# Fitting a minibinder to uracil phosphoribosyltransferase

An arginine stands out in this site on uracil phosphoribosyltransferase, offering both a charged tip to pair with and a long stem to lie against. The site also includes leucines, aromatic rings and several acidic side chains. The binder is a 74-residue miniprotein that meets this surface with its second and third helices and the loop between them. Every structure and every gain or loss in binding described here comes from computation, not from experiment.

Target sequence: MTFVFDHPLIKDKLTRMRKIQTESTKFRDNLKEITQLMAYEVTKDLELDRIEIETPITKMLGYKLKEKIVLIPILRAGLGMVDGLKELIPTASIGHIGIYRDEETAQPKEYYCKMPANLTNGNAIILDPMLATGGSASKAIEIIKTYRPKTISFICLVAAPEGLKEIEKNHPDINIYVAALDEKLNEKYYIVPGLGDAGDRIFGTK

Starting binder: MHRYERELIELKEGVKEVKKKYPEFSQEEKNLIRLIEVMIEIIENAGDKLSVAFKDELAADAASLYKDLVKALQ

Modelled complex:
Amino acid sequence: MTFVFDHPLIKDKLTRMRKIQTESTKFRDNLKEITQLMAYEVTKDLELDRIEIETPITKMLGYKLKEKIVLIPILRAGLGMVDGLKELIPTASIGHIGIYRDEETAQPKEYYCKMPANLTNGNAIILDPMLATGGSASKAIEIIKTYRPKTISFICLVAAPEGLKEIEKNHPDINIYVAALDEKLNEKYYIVPGLGDAGDRIFGTK
Amino acid sequence: MHRYERELIELKEGVKEVKKKYPEFSQEEKNLIRLIEVMIEIIENAGDKLSVAFKDELAADAASLYKDLVKALQ
């Protein structure tokens, strides 16, 4: 399933991120806020357990998330989306996966993978602000599936239709959440209209 | 010595000094420290899987975050 957000606050904040003038601190702030807004939809169907609690007035049966959430940024740009979710879900564990494009083969290759133990049977949320060709995302999902998580969701800020099709082809069983579906990839595989290189804009580098 | 190697030495020393100097951190400062430390770990543990050029790029990202950390501490 692919969900494309249609929310005024997300559109407003994403416009701020798209502006060439927006500096890295503001870019990160907006990315964090958009990711928090998206979390409402991404987590809506998570399973709950009942727990007994006491309010200042009385005892009641409340709720807690049944399975742990595991946040998995695809390095490097995905790191910019972690803080917003961790603030909302302080019990979440964090994994890391690094994928790069081999210069000779043009194929995605893993250079780093470190996952918490509760990824097995956990609710995995994979984070990458840019879904361009879908190669890195597809490879990351493949690797994460070997840990046998209970659920897998993929969150991105901007996607090209090419990248969505790649993931839908290779991983039709996962949920994809997109803040904006942009027009296309250009001849250099940048998302159009996009926002430039998300990693450079997050970290303030060229 | 490669650029990333010099940068890692400086980053490790800088983060260590920041942690000695300040007893507590805001949430923003904690987030920046965590990001910097994860970047250092990745560079150190990638071995030959990453090119020198890509390690230089990751180190530059961490250095930029360190500048943001220093600003936040002011």

The arginine is the target's Arg76, and it faces the binder's helix 3. All substitutions are in the binder. Each candidate is made from, and compared with, the best design so far, called the incumbent.

## The loop and its flanking helices

Q: What does Lys49→Tyr do in the binder's loop?

A: It is expected to hurt. Lys49 rests against the target's Tyr111, and a second aromatic ring might seem a natural partner there, but the candidate cannot be placed on the target with confidence. Perhaps the flexible lysine fits where a rigid ring does not. The starting design remains the incumbent.

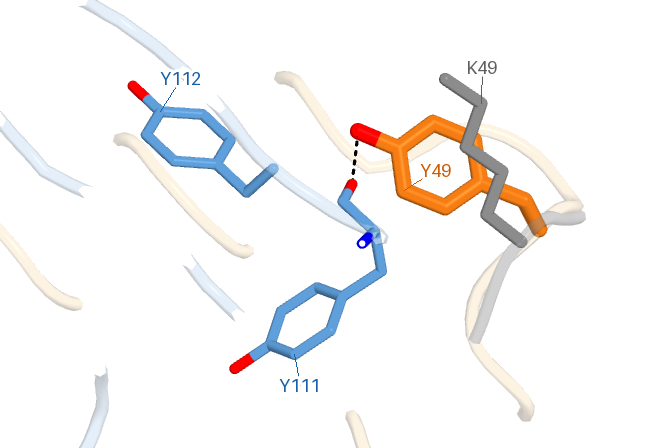
Lys49→Tyr, with the old side chain in gray, the new one in orange, and the target's Tyr111 and Tyr112 in blue. In every panel, a dashed line is a polar contact in that particular model; the text goes by what most predictions agree on, which may be fewer bonds.

Q: How does helix 3 respond to Phe54→Met + Ser64→Gln?

A: The pair is predicted to be tolerated, with no clear gain. Position 54 loses its packing against target Tyr111, while position 64 trades a hydrogen bond to the backbone of target Phe203 for packing against Phe203 and Gly204. Elsewhere, binder Met39 reaches Phe203 and binder Lys49 forms a salt bridge with target Glu110. Gains and losses may cancel, and neither substitution is kept.

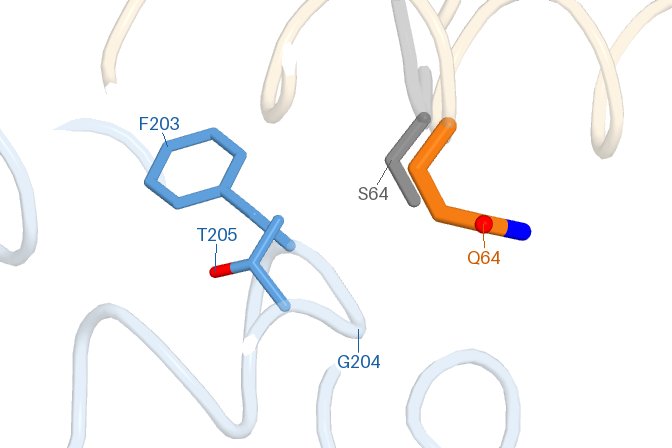
Ser64→Gln beside the target's Phe203, Gly204 and Thr205.

Q: On helix 2, what follows from Arg34→Ile?

A: The prediction is that it does damage. Arg34 forms a salt bridge with target Asp83, which a short, uncharged isoleucine cannot do, and no reliable bound arrangement emerges. The missing charge pair is a possible cause, though one candidate cannot establish that. Arginine stays.

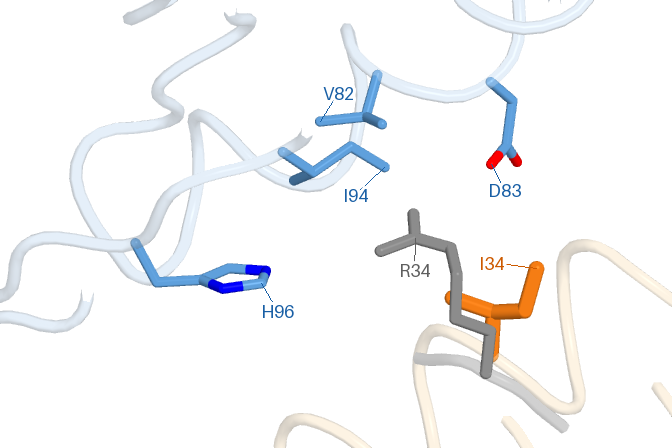
Arg34→Ile near the target's Val82, Asp83, Ile94 and His96.

Q: Farther along that helix, how does Ile42→Tyr fare?

A: This substitution is expected to hurt. Ile42 nestles against the target's Leu75 and Tyr112, whereas the tyrosine candidate has no well-defined position on the target. Its longer side chain may crowd the patch, or its hydroxyl may lack a partner. The incumbent stands.

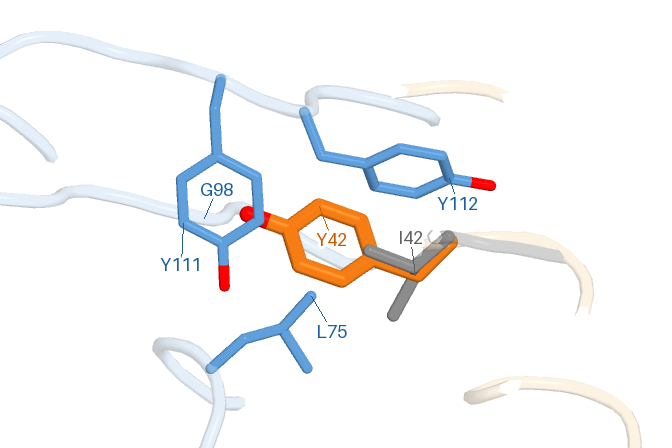
Ile42→Tyr, overlaid on the incumbent's pose, with target Leu75, Gly98, Tyr111 and Tyr112.

Q: What should we expect from Arg34→Pro?

A: It is predicted to make little difference. The salt bridge to target Asp83 disappears and proline makes no lasting contact of its own, although binder Met39 gains packing against target Phe203. Since proline usually disturbs a helix, this is surprising, and the contacts do not fully explain it. It also suggests that losing the salt bridge cannot alone account for the isoleucine result. Proline is not adopted.

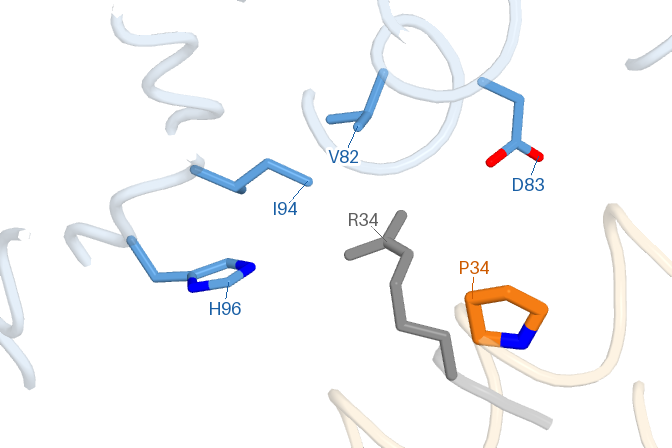
Arg34→Pro alongside target Val82, Asp83, Ile94 and His96.

Q: What is the effect of Glu57→Tyr on helix 3?

A: Tyrosine is predicted to be damaging. Glu57 has mixed surroundings: it pairs with target Arg76 but lies near the like charge of target Asp200. A neutral ring removes attraction and repulsion together, and the modelled complex becomes uncertain. The attraction may matter more, or the ring may simply fit poorly. Glutamate is retained.

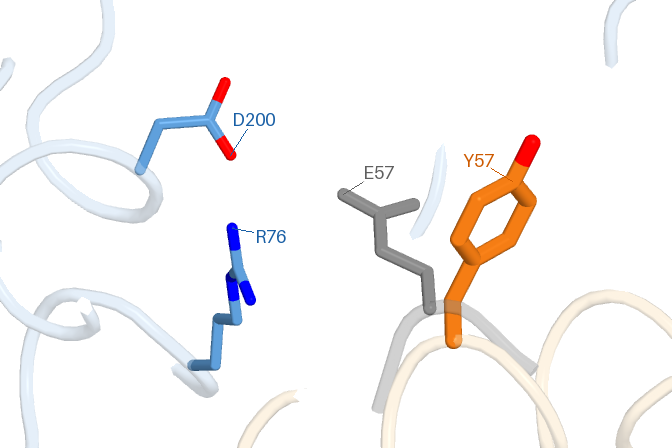
Glu57→Tyr with the target's Arg76 and Asp200.

Q: Back in the loop, what comes of Leu50→Trp?

A: Tryptophan is expected to hurt, so leucine stays. Leu50 leans on target Tyr111, and with the much larger indole ring the binder finds no convincing placement. Both side chains are hydrophobic, which points to size or shape as the likely difficulty.

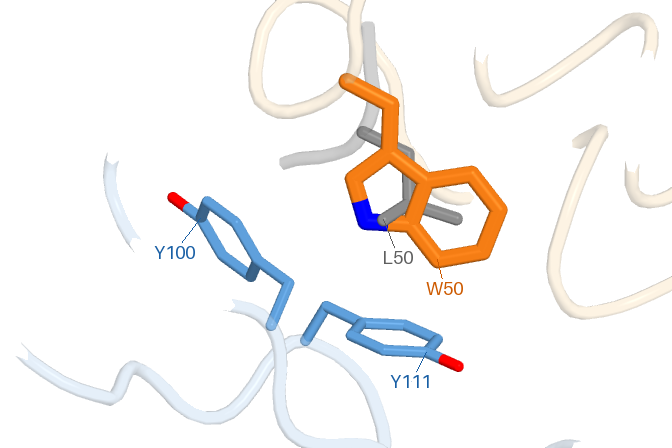
Leu50→Trp beside target Tyr100 and Tyr111.

## Helix 2 and the hydrophobic patches

Q: Near the end of helix 2, what does Ala46→Met bring?

A: It is predicted to be damaging. Ala46 only grazes target Tyr111, so a longer side chain could in principle make fuller contact. Yet no dependable complex is obtained, and alanine remains. A light contact need not mean there is room to fill.

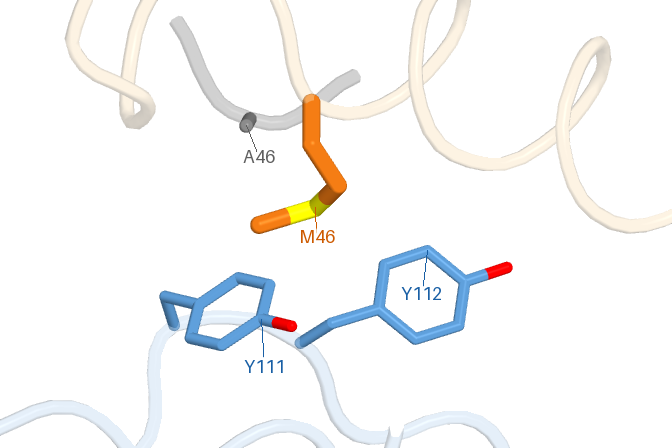
Ala46→Met near the target's Tyr111 and Tyr112.

Q: How does Ile42→Phe compare with the incumbent?

A: Phenylalanine is expected to hurt and is set aside. As with tyrosine, the packing against target Leu75 and Tyr112 gives way to an uncertain binding arrangement. Phenylalanine has no hydroxyl, so the bulk of the ring becomes the more plausible explanation for both candidates.

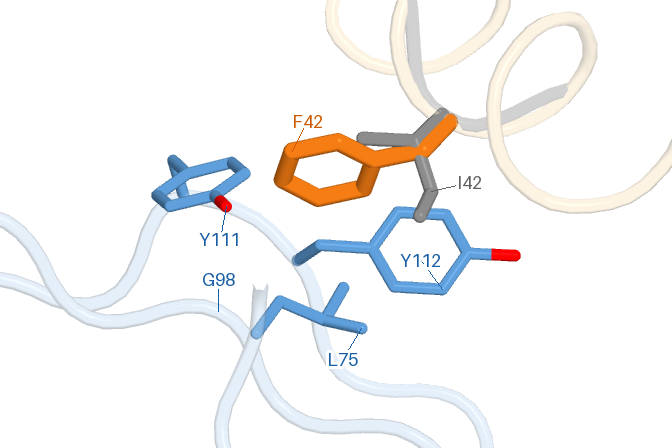
Ile42→Phe, superimposed on the incumbent's pose, with target Leu75, Gly98, Tyr111 and Tyr112.

Q: What happens with Ile42→Val?

A: It is predicted to be highly advantageous, and this candidate becomes the incumbent. Valine touches the same target residues, Leu75 and Tyr112, and keeps isoleucine's branched, hydrophobic character with one carbon fewer. Taken with the aromatic results, this suggests a tight space in which a smaller side chain lets the helix sit more comfortably.

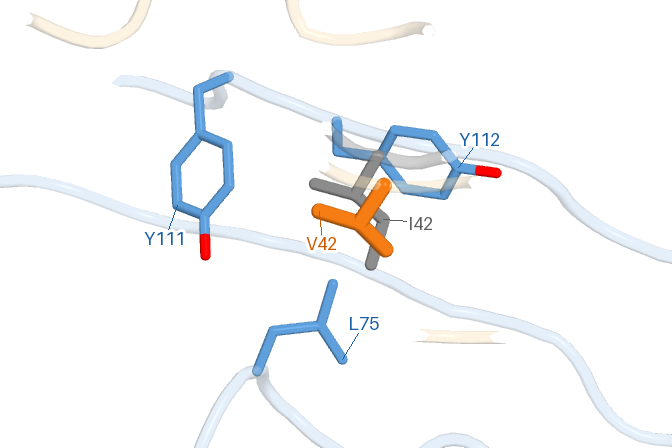
Ile42→Val with target Leu75, Tyr111 and Tyr112.

Q: With Val42 in place, what does Met39→Leu do one turn away?

A: Leucine is expected to help greatly and is carried forward. Met39 lies against target Leu79, while Leu39 engages both Leu79 and Phe203. Binder Glu57 also gains packing against target Arg76. Being branched and less flexible than methionine, leucine probably makes a steadier bridge between these hydrophobic target residues.

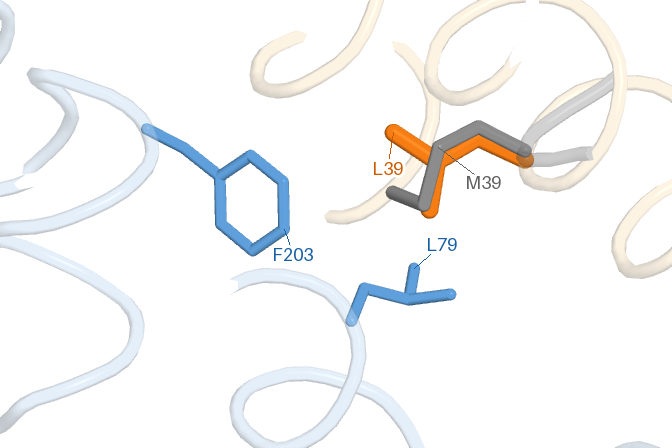
Met39→Leu beside the target's Leu79 and Phe203.

## The polar contacts and their neighbors

Q: What results from Val38→Ser + Asp61→His, one on each contacting helix?

A: Together they are predicted to be severely damaging. Val38 sits against target Leu79 and His96. Asp61 forms a salt bridge with target Arg76, packs against it and Phe203, and hydrogen-bonds to target Thr205. Serine gives up hydrophobic surface, histidine gives up the negative charge, and the candidate cannot be positioned reliably. Either change could be responsible, and neither is kept.

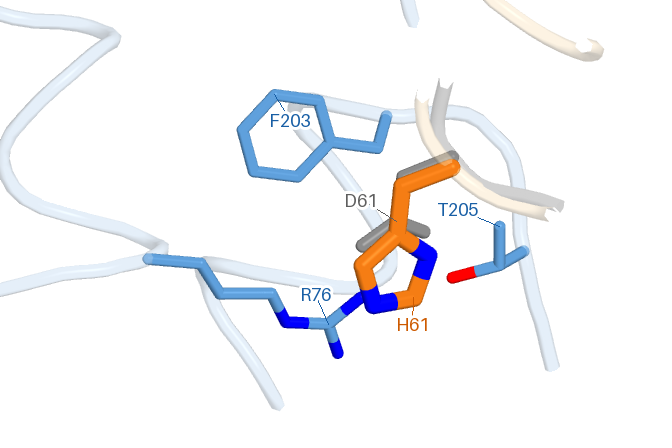
Asp61→His with target Arg76, Phe203 and Thr205.

Q: Early in helix 2, how does Gln27→Phe fare?

A: It is expected to hurt badly. Gln27 rests on target Glu87, and phenylalanine keeps that contact while also reaching target Lys32 and Asp83. However, binder Asn31 loses its hydrogen bond to Glu87. A nonpolar ring probably shields these charged groups from water without offering them partners, so wider contact brings no benefit. Glutamine stays.

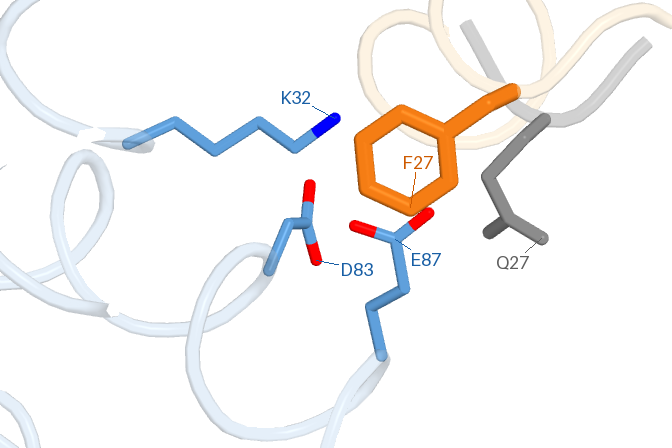
Gln27→Phe among the target's Lys32, Asp83 and Glu87.

Q: What do Val38→Thr + Glu41→Gln do in the middle of helix 2?

A: The combination is predicted to be advantageous and becomes the incumbent. Threonine, shaped much like valine, preserves the packing against target Leu79 and His96. Glu41 has a hydrogen bond to target Tyr112 and a salt bridge to target Lys114, whereas Gln41 merely brushes Tyr112. Binder Arg34 also loses its packing against target Val82. These contacts do not explain the gain, and neither substitution can be credited alone.

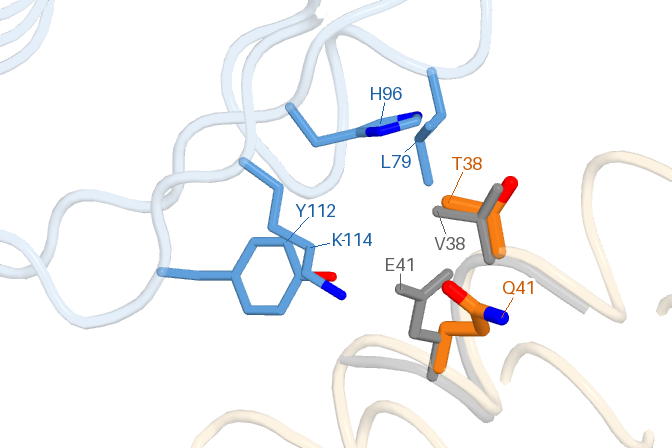
Val38→Thr + Glu41→Gln with target Leu79, His96, Tyr112 and Lys114.

Q: How does the design respond to Thr38→Asn + Lys49→Leu?

A: This pair is expected to hurt a great deal and is dropped. In the incumbent, Thr38 meets target Leu79 and His96 and Lys49 meets target Tyr111, but the candidate yields no trustworthy complex. Asparagine lacks the branch next to the backbone that valine and threonine share, and leucine lacks lysine's reach and charge. Their effects cannot be separated.

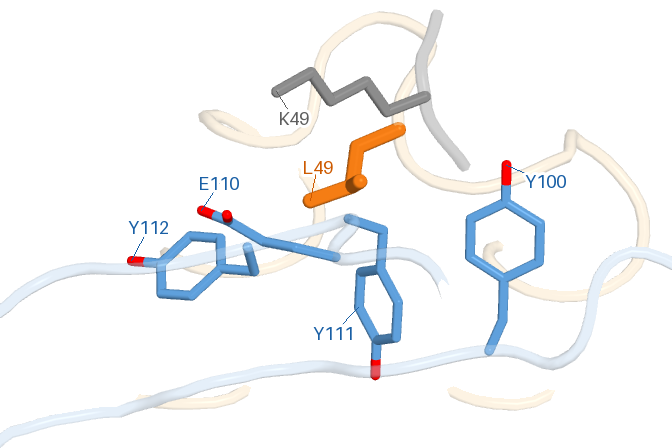
Lys49→Leu, laid onto the incumbent's pose, with target Tyr100, Glu110, Tyr111 and Tyr112.

Q: What is the effect of Arg34→Met?

A: Methionine is predicted to be very damaging, and arginine remains. The salt bridge with target Asp83 is replaced by glancing contact with Val82 and Asp83. Lost charge pairing is a tempting explanation, but proline also removes it and is tolerated in the starting design. The bridge may matter more in this incumbent, though the contacts leave that unresolved.

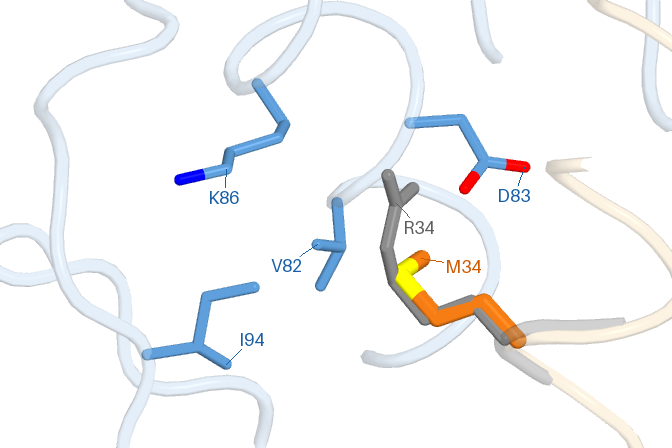
Arg34→Met near target Val82, Asp83, Lys86 and Ile94.

Q: What comes of Asn45→Glu + Phe54→Gln, on helices 2 and 3 respectively?

A: They are expected to help, and both are kept. Asn45 only skims target Tyr112, while Glu45 packs against it, hydrogen-bonds to it and forms a salt bridge with target Lys114, much as binder Glu41 does in the starting design. Position 54 makes faint contact with target Tyr100 both before and after. The glutamate offers a plausible explanation, but no candidate isolates its contribution.

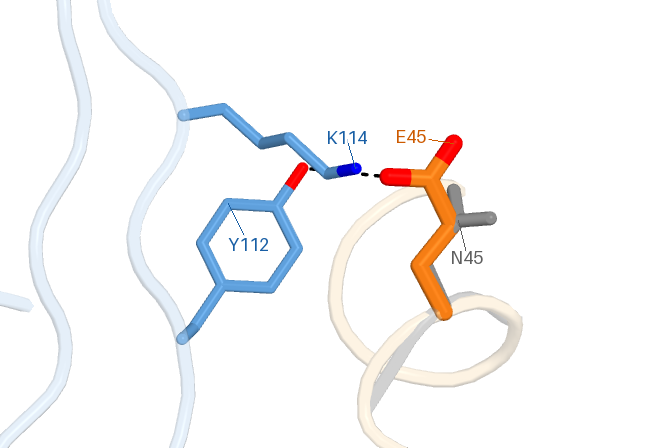
Asn45→Glu beside the target's Tyr112 and Lys114.

## The whole interface

The best design overall carries Val38→Thr + Met39→Leu + Glu41→Gln + Ile42→Val + Asn45→Glu + Phe54→Gln. It is predicted to be far better than the start, and its interface is modelled with confidence.

Its sequence: MHRYERELIELKEGVKEVKKKYPEFSQEEKNLIRLIETLIQVIEEAGDKLSVAQKDELAADAASLYKDLVKALQ

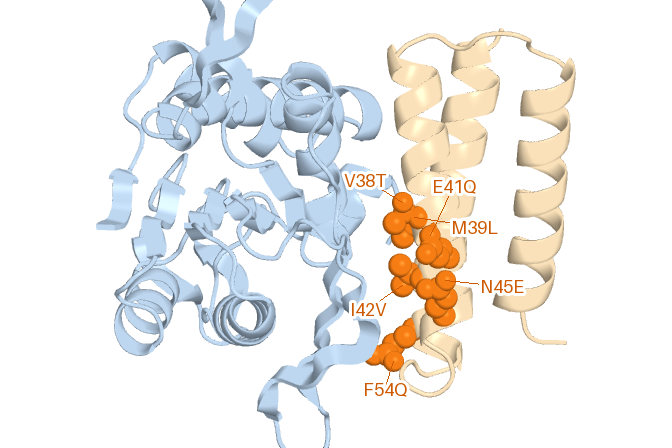
The whole final complex, with the target in pale blue, the binder in pale orange, and side chains that differ from the start as orange spheres.

What, then, does this target want? The predictions most clearly favor compact aliphatic side chains on binder helix 2: valine at 42 against target Leu75 and Tyr112, and leucine at 39 against target Leu79 and Phe203. Binder Leu35 and Leu65 add packing on Leu79 and Phe203 respectively. At binder position 38, valine or threonine appears suitable, although every substitution there comes paired with another.

Around this core, the favored design matches charges. Binder Glu57 and Asp61 pair with target Arg76, binder Asp68 with target Arg28, and binder Glu45 with target Lys114. Arginine remains the choice at binder position 34, opposite target Asp83, despite the puzzling tolerance of proline. Polar amides complete the surface, with binder Gln27 and Asn31 meeting target Glu87, and binder Gln41 now hydrogen-bonding to target Tyr112.

The predictions disfavor aromatic rings at binder positions 42, 27 and 57, and extra bulk at 46, 49 and 50, near target Tyr111. Overall, they favor modestly sized hydrophobic side chains in the center, bordered by polar and charged groups that complement the target's own.